Engineer: The target is small ribosomal subunit protein bS6 from Thermodesulfobacteriota: MRRYETIYILRPTMSENEITAVIENTNTILGTEGGQMISLDKWGVRTLAYEIKKETLGYYVYCDYACDPDNVIEMERRFRIDDSVMKYMTVKLEESIDEEGIVSARGEYEAAAIAAAKRAAEASDQEEDLDEDDTLDDDDVEND

The starting minibinder is: NRQLALEKLKLPYKRLQILAAVLKEDMAKNPDDGEEQEKDKRYLEMVFAMMIGIGKEIIEMIKSQ

In silico complex, binder last:
């Protein structure tokens, strides 16, 4: 199996049910004959730097996966005829990936998400602590 | 949590940077394939447009602090 990364952009006015339907159908195509999702992330509604089909917003879906190249061909064929898909791109990340590589890649995404959440929590705590320490001018006033 | 929201924007941005590097490498390996070059150029423009959009969101989130 080869490893790919796909970003596809949906019309920003789609309901959650419509978005979910597209994502689930796409995942079914990619999962054919042993294809495996490594990471799927709904980036949500984002500003486009330029218009795509007269829209300046789009709903972004990111996926990293391992599958047969034929699965990618079928997915992209479906995207071309689906009016809800404004744009898409697929890039091959690895010529070959095995089960161990897939497990490792999944772990890397999980670790990155945990690390990002930890950094955000620590930055918020440090920011509050620093603000309290920096704003405790009572010590400075008393020393004056 | 503003810091968590900022980190969630950085992850897509980082992925787009990696994707841009992969596309540039592919273009370098296939200099004589005109169709592949045009596909990679279109994709790179799309990647840059996404990065600009996400970058604007990051700036706006910082300004609203």
């Amino acid at each position: 199996m080869r490893r790919y990364e796909t970003i596809y952009i949906l019309r920003p006015t789609m309901s959650e049910n419509e978005i979910t339907a597209v994502i689930e159908n796409t995942n079914t195509i990619l999962g054919t004959e042993g294809g495996q999702m490594i990471s799927l992330d709904k980036w949500g509604v984002r500003t486009l730097a330029y218009e795509i089909k007269k829209e300046t917003l789009g709903y972004y879906v990111y996926c990293d996966y391992a599958c047969d190249p034929d699965n990618v061909i079928e997915m992209e064929r479906r995207f071309r005829i689906d009016d809800s898909v404004m744009k898409y791109m697929t890039v091959k990340l690895e010529e070959s990936i095995d089960e161990e590589g897939i497990v490792s890649a999944r772990g890397e995404y999980e670790a990155a998400a945990i690390a990002a959440a930890k950094r955000a929590a620590e930055a918020s705590d440090q920011e509050e602590d620093l603000d309290e320490d920096d704003t405790l001018d009572d010590d400075d006033v008393e020393n004056d | 949590n503003r810091q968590l929201a900022l980190e969630k924007l950085k992850l897509p941005y980082k992925r787009l940077q990696i994707l841009a590097a992969v596309l540039k490498e592919d273009m370098a390996k296939n200099p004589d394939d005109g169709e592949e070059q045009e596909k990679d150029k279109r994709y790179l423009e799309m990647v840059f447009a996404m990065m600009i959009g996400i970058g604007k969101e990051i700036i706006e989130m910082i300004k609203s602090q």

Analyst: All structures and effects here are computed, not measured, with each design judged at its predicted interface.

Engineer: What does P12W+R15Y+V47I+M50Y do to the binder?

Analyst: It ranks far worse, with no reliable pose. The binder's Pro12 and Arg15 originally touch target Trp43, while Val47 meets target Met89 and Met50 meets Ile7 and Tyr60. The new aromatic rings may crowd this surface, though no single substitution can be blamed.

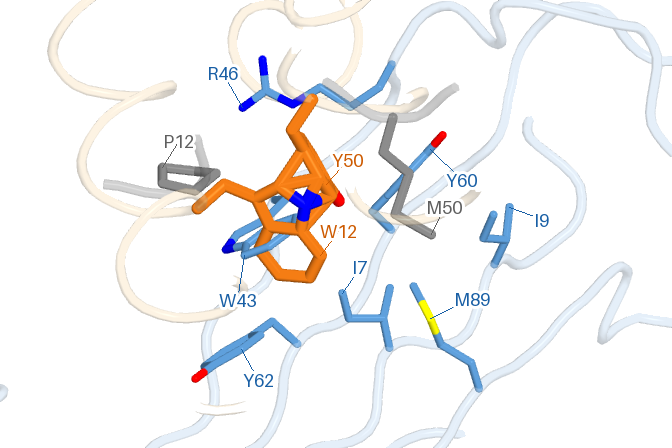
M50Y and P12W overlaid on the parent pose near target Ile7, Trp43 and Tyr60, with old side chains gray, new ones orange and target residues blue. Throughout, dashed lines are the polar contacts of just the one model drawn; the text counts only contacts that most of the models share.

Engineer: And R15K+Y43H+M46P+M50F?

Analyst: This is computed to be highly unfavorable, leaving the placement uncertain. Binder Tyr43 and Met46 normally cover target Met89. Proline at 46 could disrupt the second helix, and lysine may not reproduce Arg15's packing on target Trp43, Tyr62 and Tyr109.

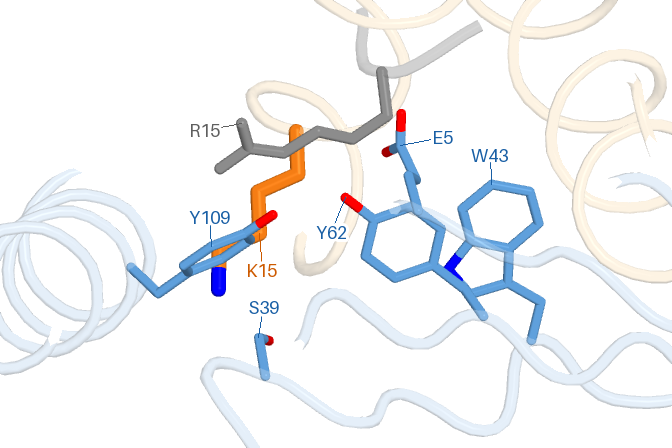
R15K superimposed on the parent pose by target Trp43, Tyr62 and Tyr109.

Engineer: How does P12A+R42S+A49D+I54F fare?

Analyst: It ranks far better and becomes the parent sequence. Binder Phe54 packs against target Trp43 and Arg46, where isoleucine made no steady contact, and binder Leu11 gains target Ala112. Ala12 still touches target Trp43, Asp49 stays on target Tyr50, and position 42 remains off the interface. A ring suits tryptophan and arginine neighbors, so Phe54 plausibly contributes, but its effect is not isolated.

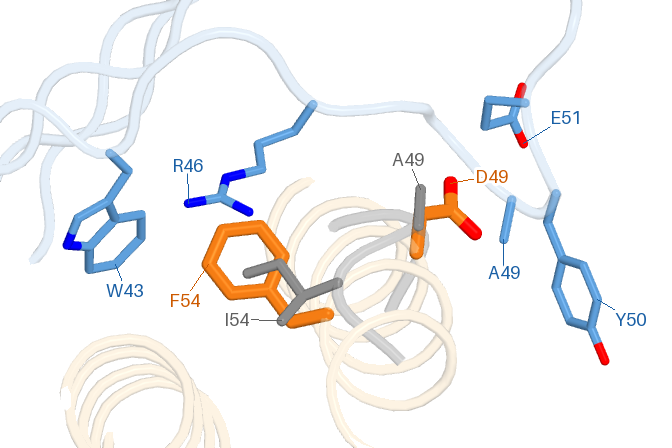
A49D and I54F beside target Trp43, Arg46 and Tyr50.

Engineer: What about Q3L+E7N on that parent?

Analyst: The modelled interface deteriorates sharply. Both sit early in the binder's first helix, facing a target helix. Leu3 loses glutamine's hydrogen bond to target Glu127 and its contact with Ser124. Asn7, short and neutral, gives up the salt bridge to target Arg119 and touches only Ala116. Losing these polar partners probably explains the drop.

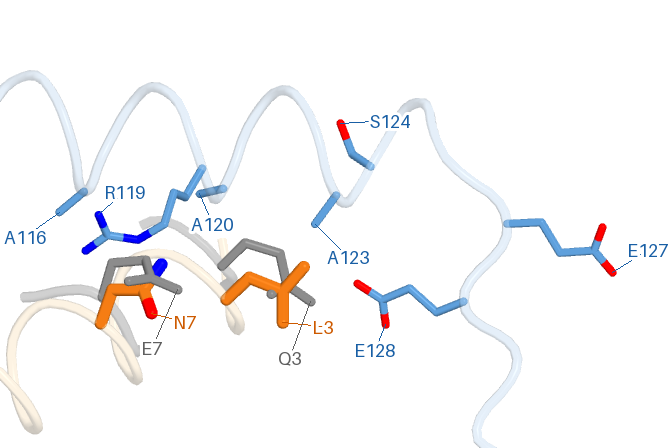
Q3L and E7N facing target Ala116, Arg119 and Glu127.

Engineer: What happens with L4V+F54D?

Analyst: It is predicted to impair binding severely, and no dependable pose emerges. Valine is shorter than binder Leu4, which rests on target Ala117 and Ala120. Aspartate might attract target Arg46, but cannot offer Trp43 the broad surface of Phe54.

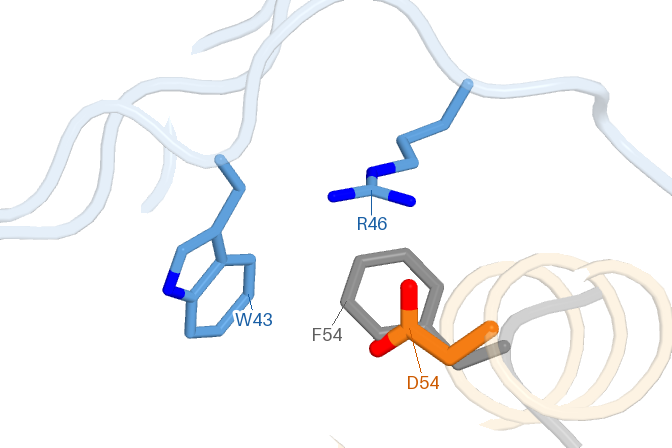
F54D placed on the parent pose next to target Trp43 and Arg46.

Engineer: And L4E+L9M+D26N+E57S?

Analyst: This mutant ranks worse. Binder Glu4 keeps target Ala120 but loses Ala117, and Ser57 forfeits the salt bridge to target Arg46. Met9 now packs on that arginine, apparently without compensating, while Asn26 only grazes target Lys92.

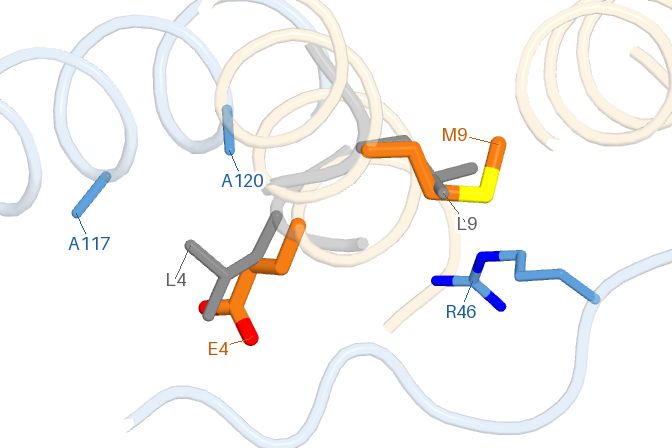
L4E and L9M with target Arg46, Ala117 and Ala120.

Engineer: What is the result of E7W+D49M?

Analyst: It is computed to be strongly unfavorable. Binder Trp7 still packs on target Ala116, Arg119 and Ala120, but cannot form the salt bridge. Met49 adds target Ala49 alongside Tyr50. With packing preserved, the missing charge is a likely cause.

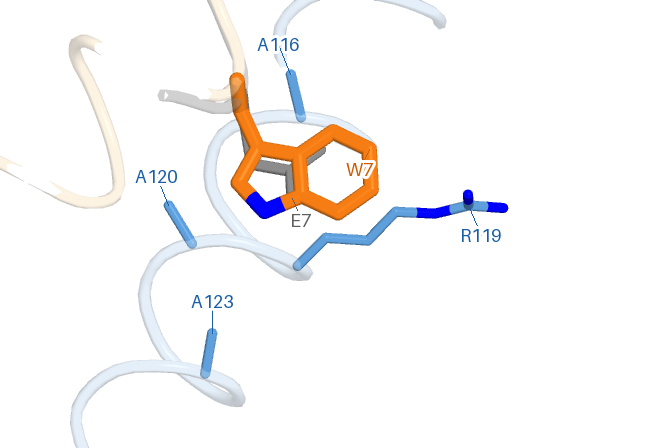
E7W against target Ala116, Arg119 and Ala120.

Engineer: How about L11W+L19F+V22I+D26L?

Analyst: It ranks far worse and has no trustworthy pose. Binder Leu11 normally lies against target Ala112 and Ala116, Leu19 and Val22 meet target Val91, and Asp26 just brushes it. Larger hydrophobic groups may not fit along this helix face.

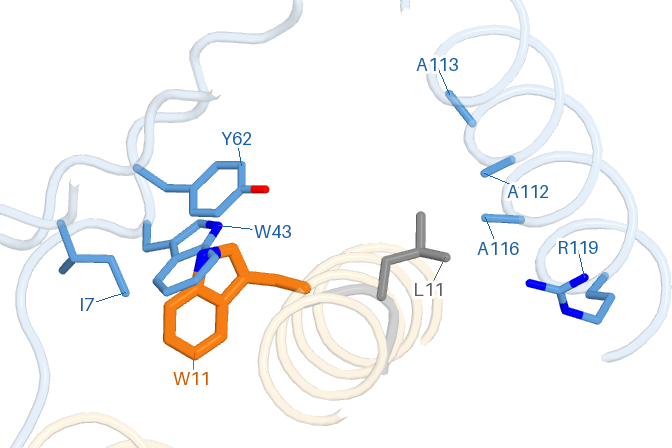
L11W overlaid on the parent pose near target Ala112 and Ala116.

Engineer: What does A12I+G53V give?

Analyst: The modelled interface improves, and this becomes the parent sequence. Binder Val53 reaches target Thr47, Leu48 and Ala49, where glycine had no stable contact. Ile12 retains target Trp43 with a larger nonpolar side chain. Both may fill spare room, though their contributions cannot be separated.

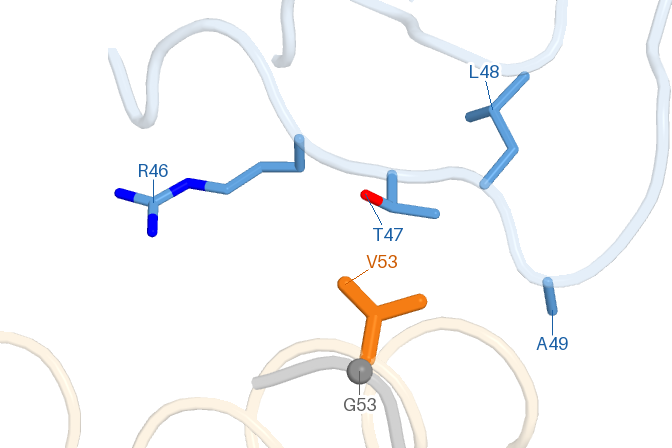
G53V beside target Thr47, Leu48 and Ala49.

Engineer: And E7Q+L19E+Y43F+F54E?

Analyst: Predicted binding is greatly impaired, with no clear placement. Binder Gln7 lacks the charge that pairs with target Arg119, and Glu54 removes the ring from target Trp43. Glu19 would put an acid beside target Glu5 and nonpolar Val91, which could repel one and suit the other poorly.

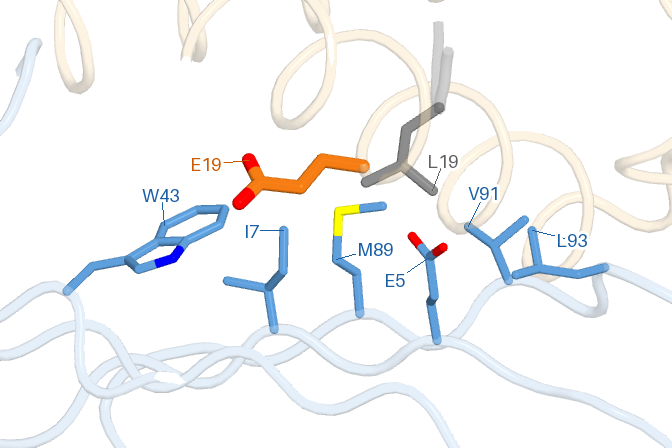
L19E superimposed on the parent pose near target Glu5 and Val91.

Engineer: What about R15N+Y43F?

Analyst: The mutant ranks far worse, and its pose is unresolved. In the parent, binder Arg15 forms a salt bridge with target Glu5 and packs on Tyr62. Asparagine lacks both the charge and the reach. That seems the larger loss, although removing the hydroxyl from binder Tyr43, next to target Met89, may also matter.

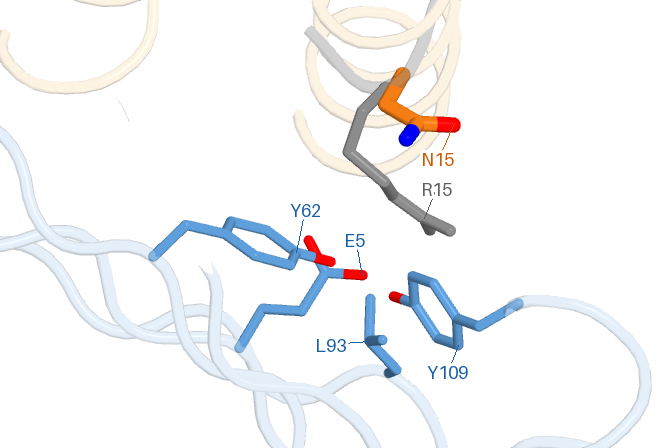
R15N placed on the parent pose by target Glu5 and Tyr62.

Engineer: How does L4Q+L11F+L19R+F54V do?

Analyst: It is computed to be very unfavorable, without a reliable pose. Binder Arg19 could in principle pair with target Glu5, but replaces a leucine that also covers Val91. Gln4 brings polarity to the target's alanines, Phe11 adds bulk, and Val54 may fall short of target Trp43.

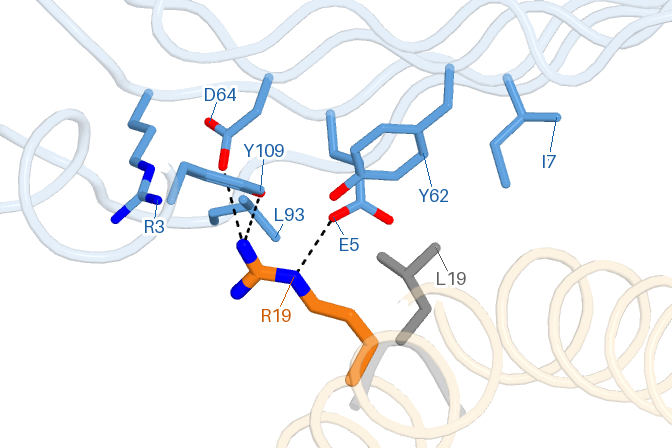
L19R with target Arg3, Glu5 and Tyr62.

Engineer: And L9E+R15Y+L19R+M46D?

Analyst: This ranks far worse, with an uncertain placement. Binder Leu9 only skims target Arg46, but Met46 packs across target Ile9, Lys87, Tyr88 and Met89, a largely nonpolar patch that aspartate probably suits badly. Tyr15 cannot keep the salt bridge to target Glu5, and nothing shows Arg19 taking it over.

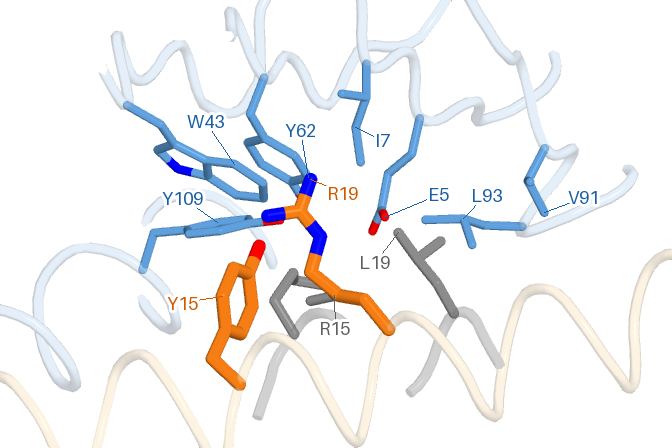
R15Y and L19R overlaid on the parent pose around target Glu5, Tyr62 and Val91.

Engineer: What comes of E7Q+L19M+Y43F+E57D?

Analyst: The modelled interface deteriorates greatly, leaving no convincing pose. The substitutions are chemically mild, yet binder Gln7 drops the charge facing target Arg119, and shorter Asp57 may miss target Arg46. Met19 and Phe43 could also alter the fit on target Val91 and Met89.

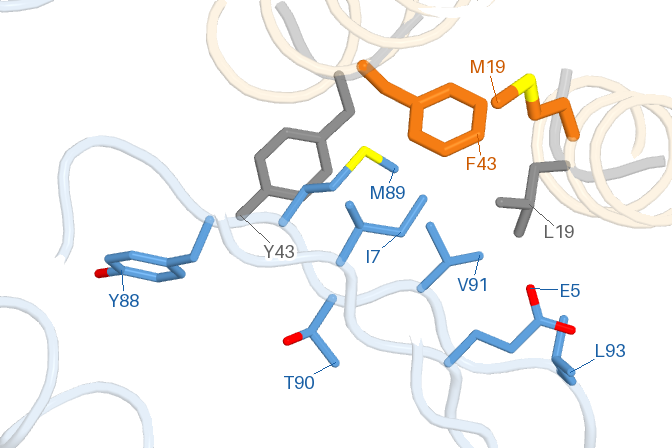
L19M and Y43F superimposed on the parent pose near target Met89 and Val91.

Engineer: And D32E+D40N?

Analyst: It ranks about the same, so the parent sequence stays. Binder positions 32, in the loop, and 40, in the second helix, make no steady target contact before or after. Binder Met46 loses its contact with target Ile9, with little apparent effect.

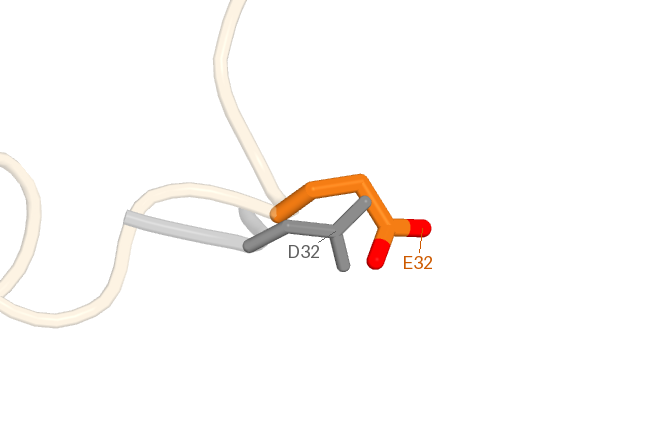
D32E, with no target residue close enough to be drawn.

Engineer: What does L4R+I12V do?

Analyst: It is predicted to impair binding substantially. Binder Arg4 touches target Ala120 but loses Ala117, as glutamate did, suggesting that this spot prefers leucine to either charge. Val12 still meets target Trp43, though its smaller size may add to the loss.

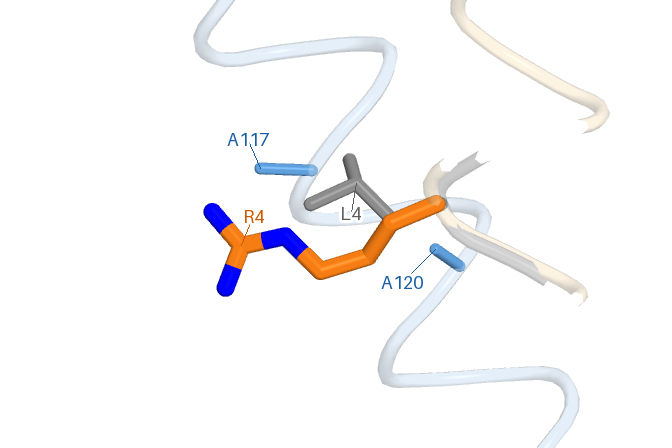
L4R next to target Ala117 and Ala120.

Engineer: How about Q3I+R15Q+L19T+Y43F?

Analyst: It ranks far worse, and the pose cannot be trusted. Binder Gln15 has no charge for target Glu5, and Thr19 offers less nonpolar surface to Val91. The changes facing target Ala120 and Ala123 at position 3, and Met89 at position 43, may contribute too.

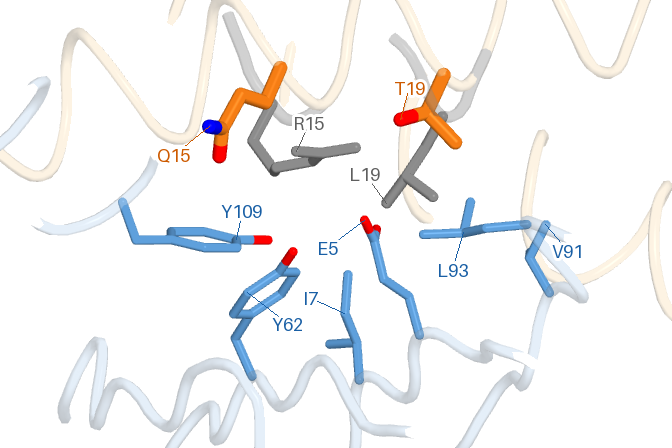
R15Q and L19T placed on the parent pose near target Glu5, Tyr62 and Val91.

Engineer: And E7N+D49S?

Analyst: The result is computed to be strongly unfavorable. Binder Asn7 hydrogen-bonds to the backbone of target Ala116, which apparently cannot replace the salt bridge to Arg119. Ser49 keeps target Tyr50 but loses Ala49. Elsewhere, binder Leu11 loses target Ala116, and binder Arg15 comes near the like charge of target Arg3.

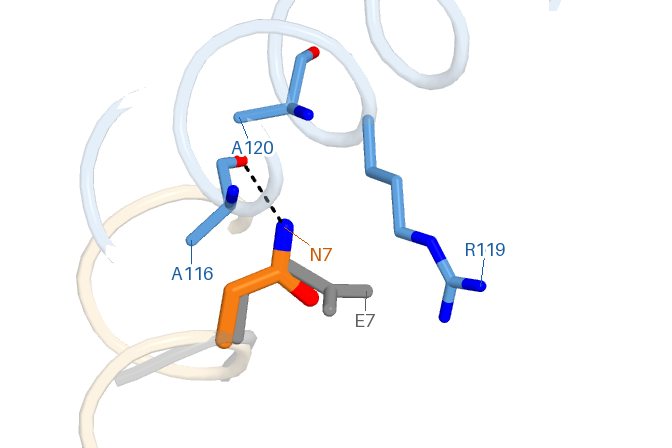
E7N facing target Ala116, Arg119 and Ala120.

Engineer: Which design is best overall?

Analyst: The one carrying P12I+R42S+A49D+G53V+I54F ranks far better than the start and has a confidently predicted interface: NRQLALEKLKLIYKRLQILAAVLKEDMAKNPDDGEEQEKDKSYLEMVFDMMIVFGKEIIEMIKSQ

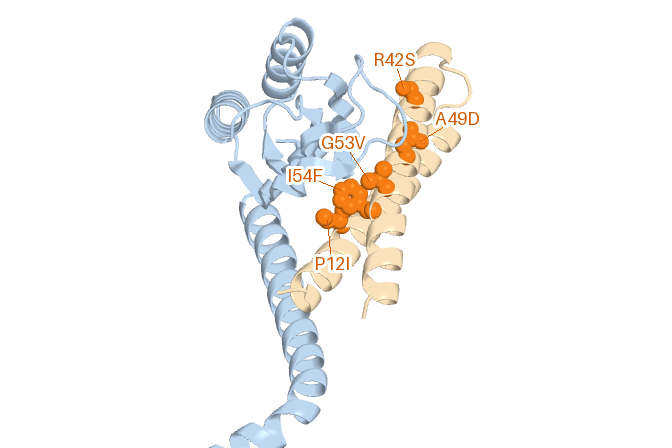
The final complex, with the target pale blue, the binder pale orange and side chains that differ from the start as orange spheres.

Engineer: What does this target want from a binder?

Analyst: The predictions favor closely fitted nonpolar packing supported by salt bridges: binder Glu7 with target Arg119, Arg15 with Glu5, and Glu57 with Arg46. On the first helix, they favor Leu4 and Leu11 against the target's helical alanines, Ile12 and Leu16 on its Trp43, and Leu19, Val22 and Leu23 on its Val91. On the second, Tyr43, Met46 and Val47 cover target Met89, and Met50 meets Ile7 and Tyr60. A small hydrophobic residue at 53 suits the target stretch from Thr47 to Ala49, and an aromatic ring at 54 suits its Trp43 and Arg46.

The predictions argue against neutralizing those charges, putting charge at 4, 19, 46 or 54, and adding large rings at 11, 12 or 19. Since every substitution came with others, these preferences are inferred from combinations.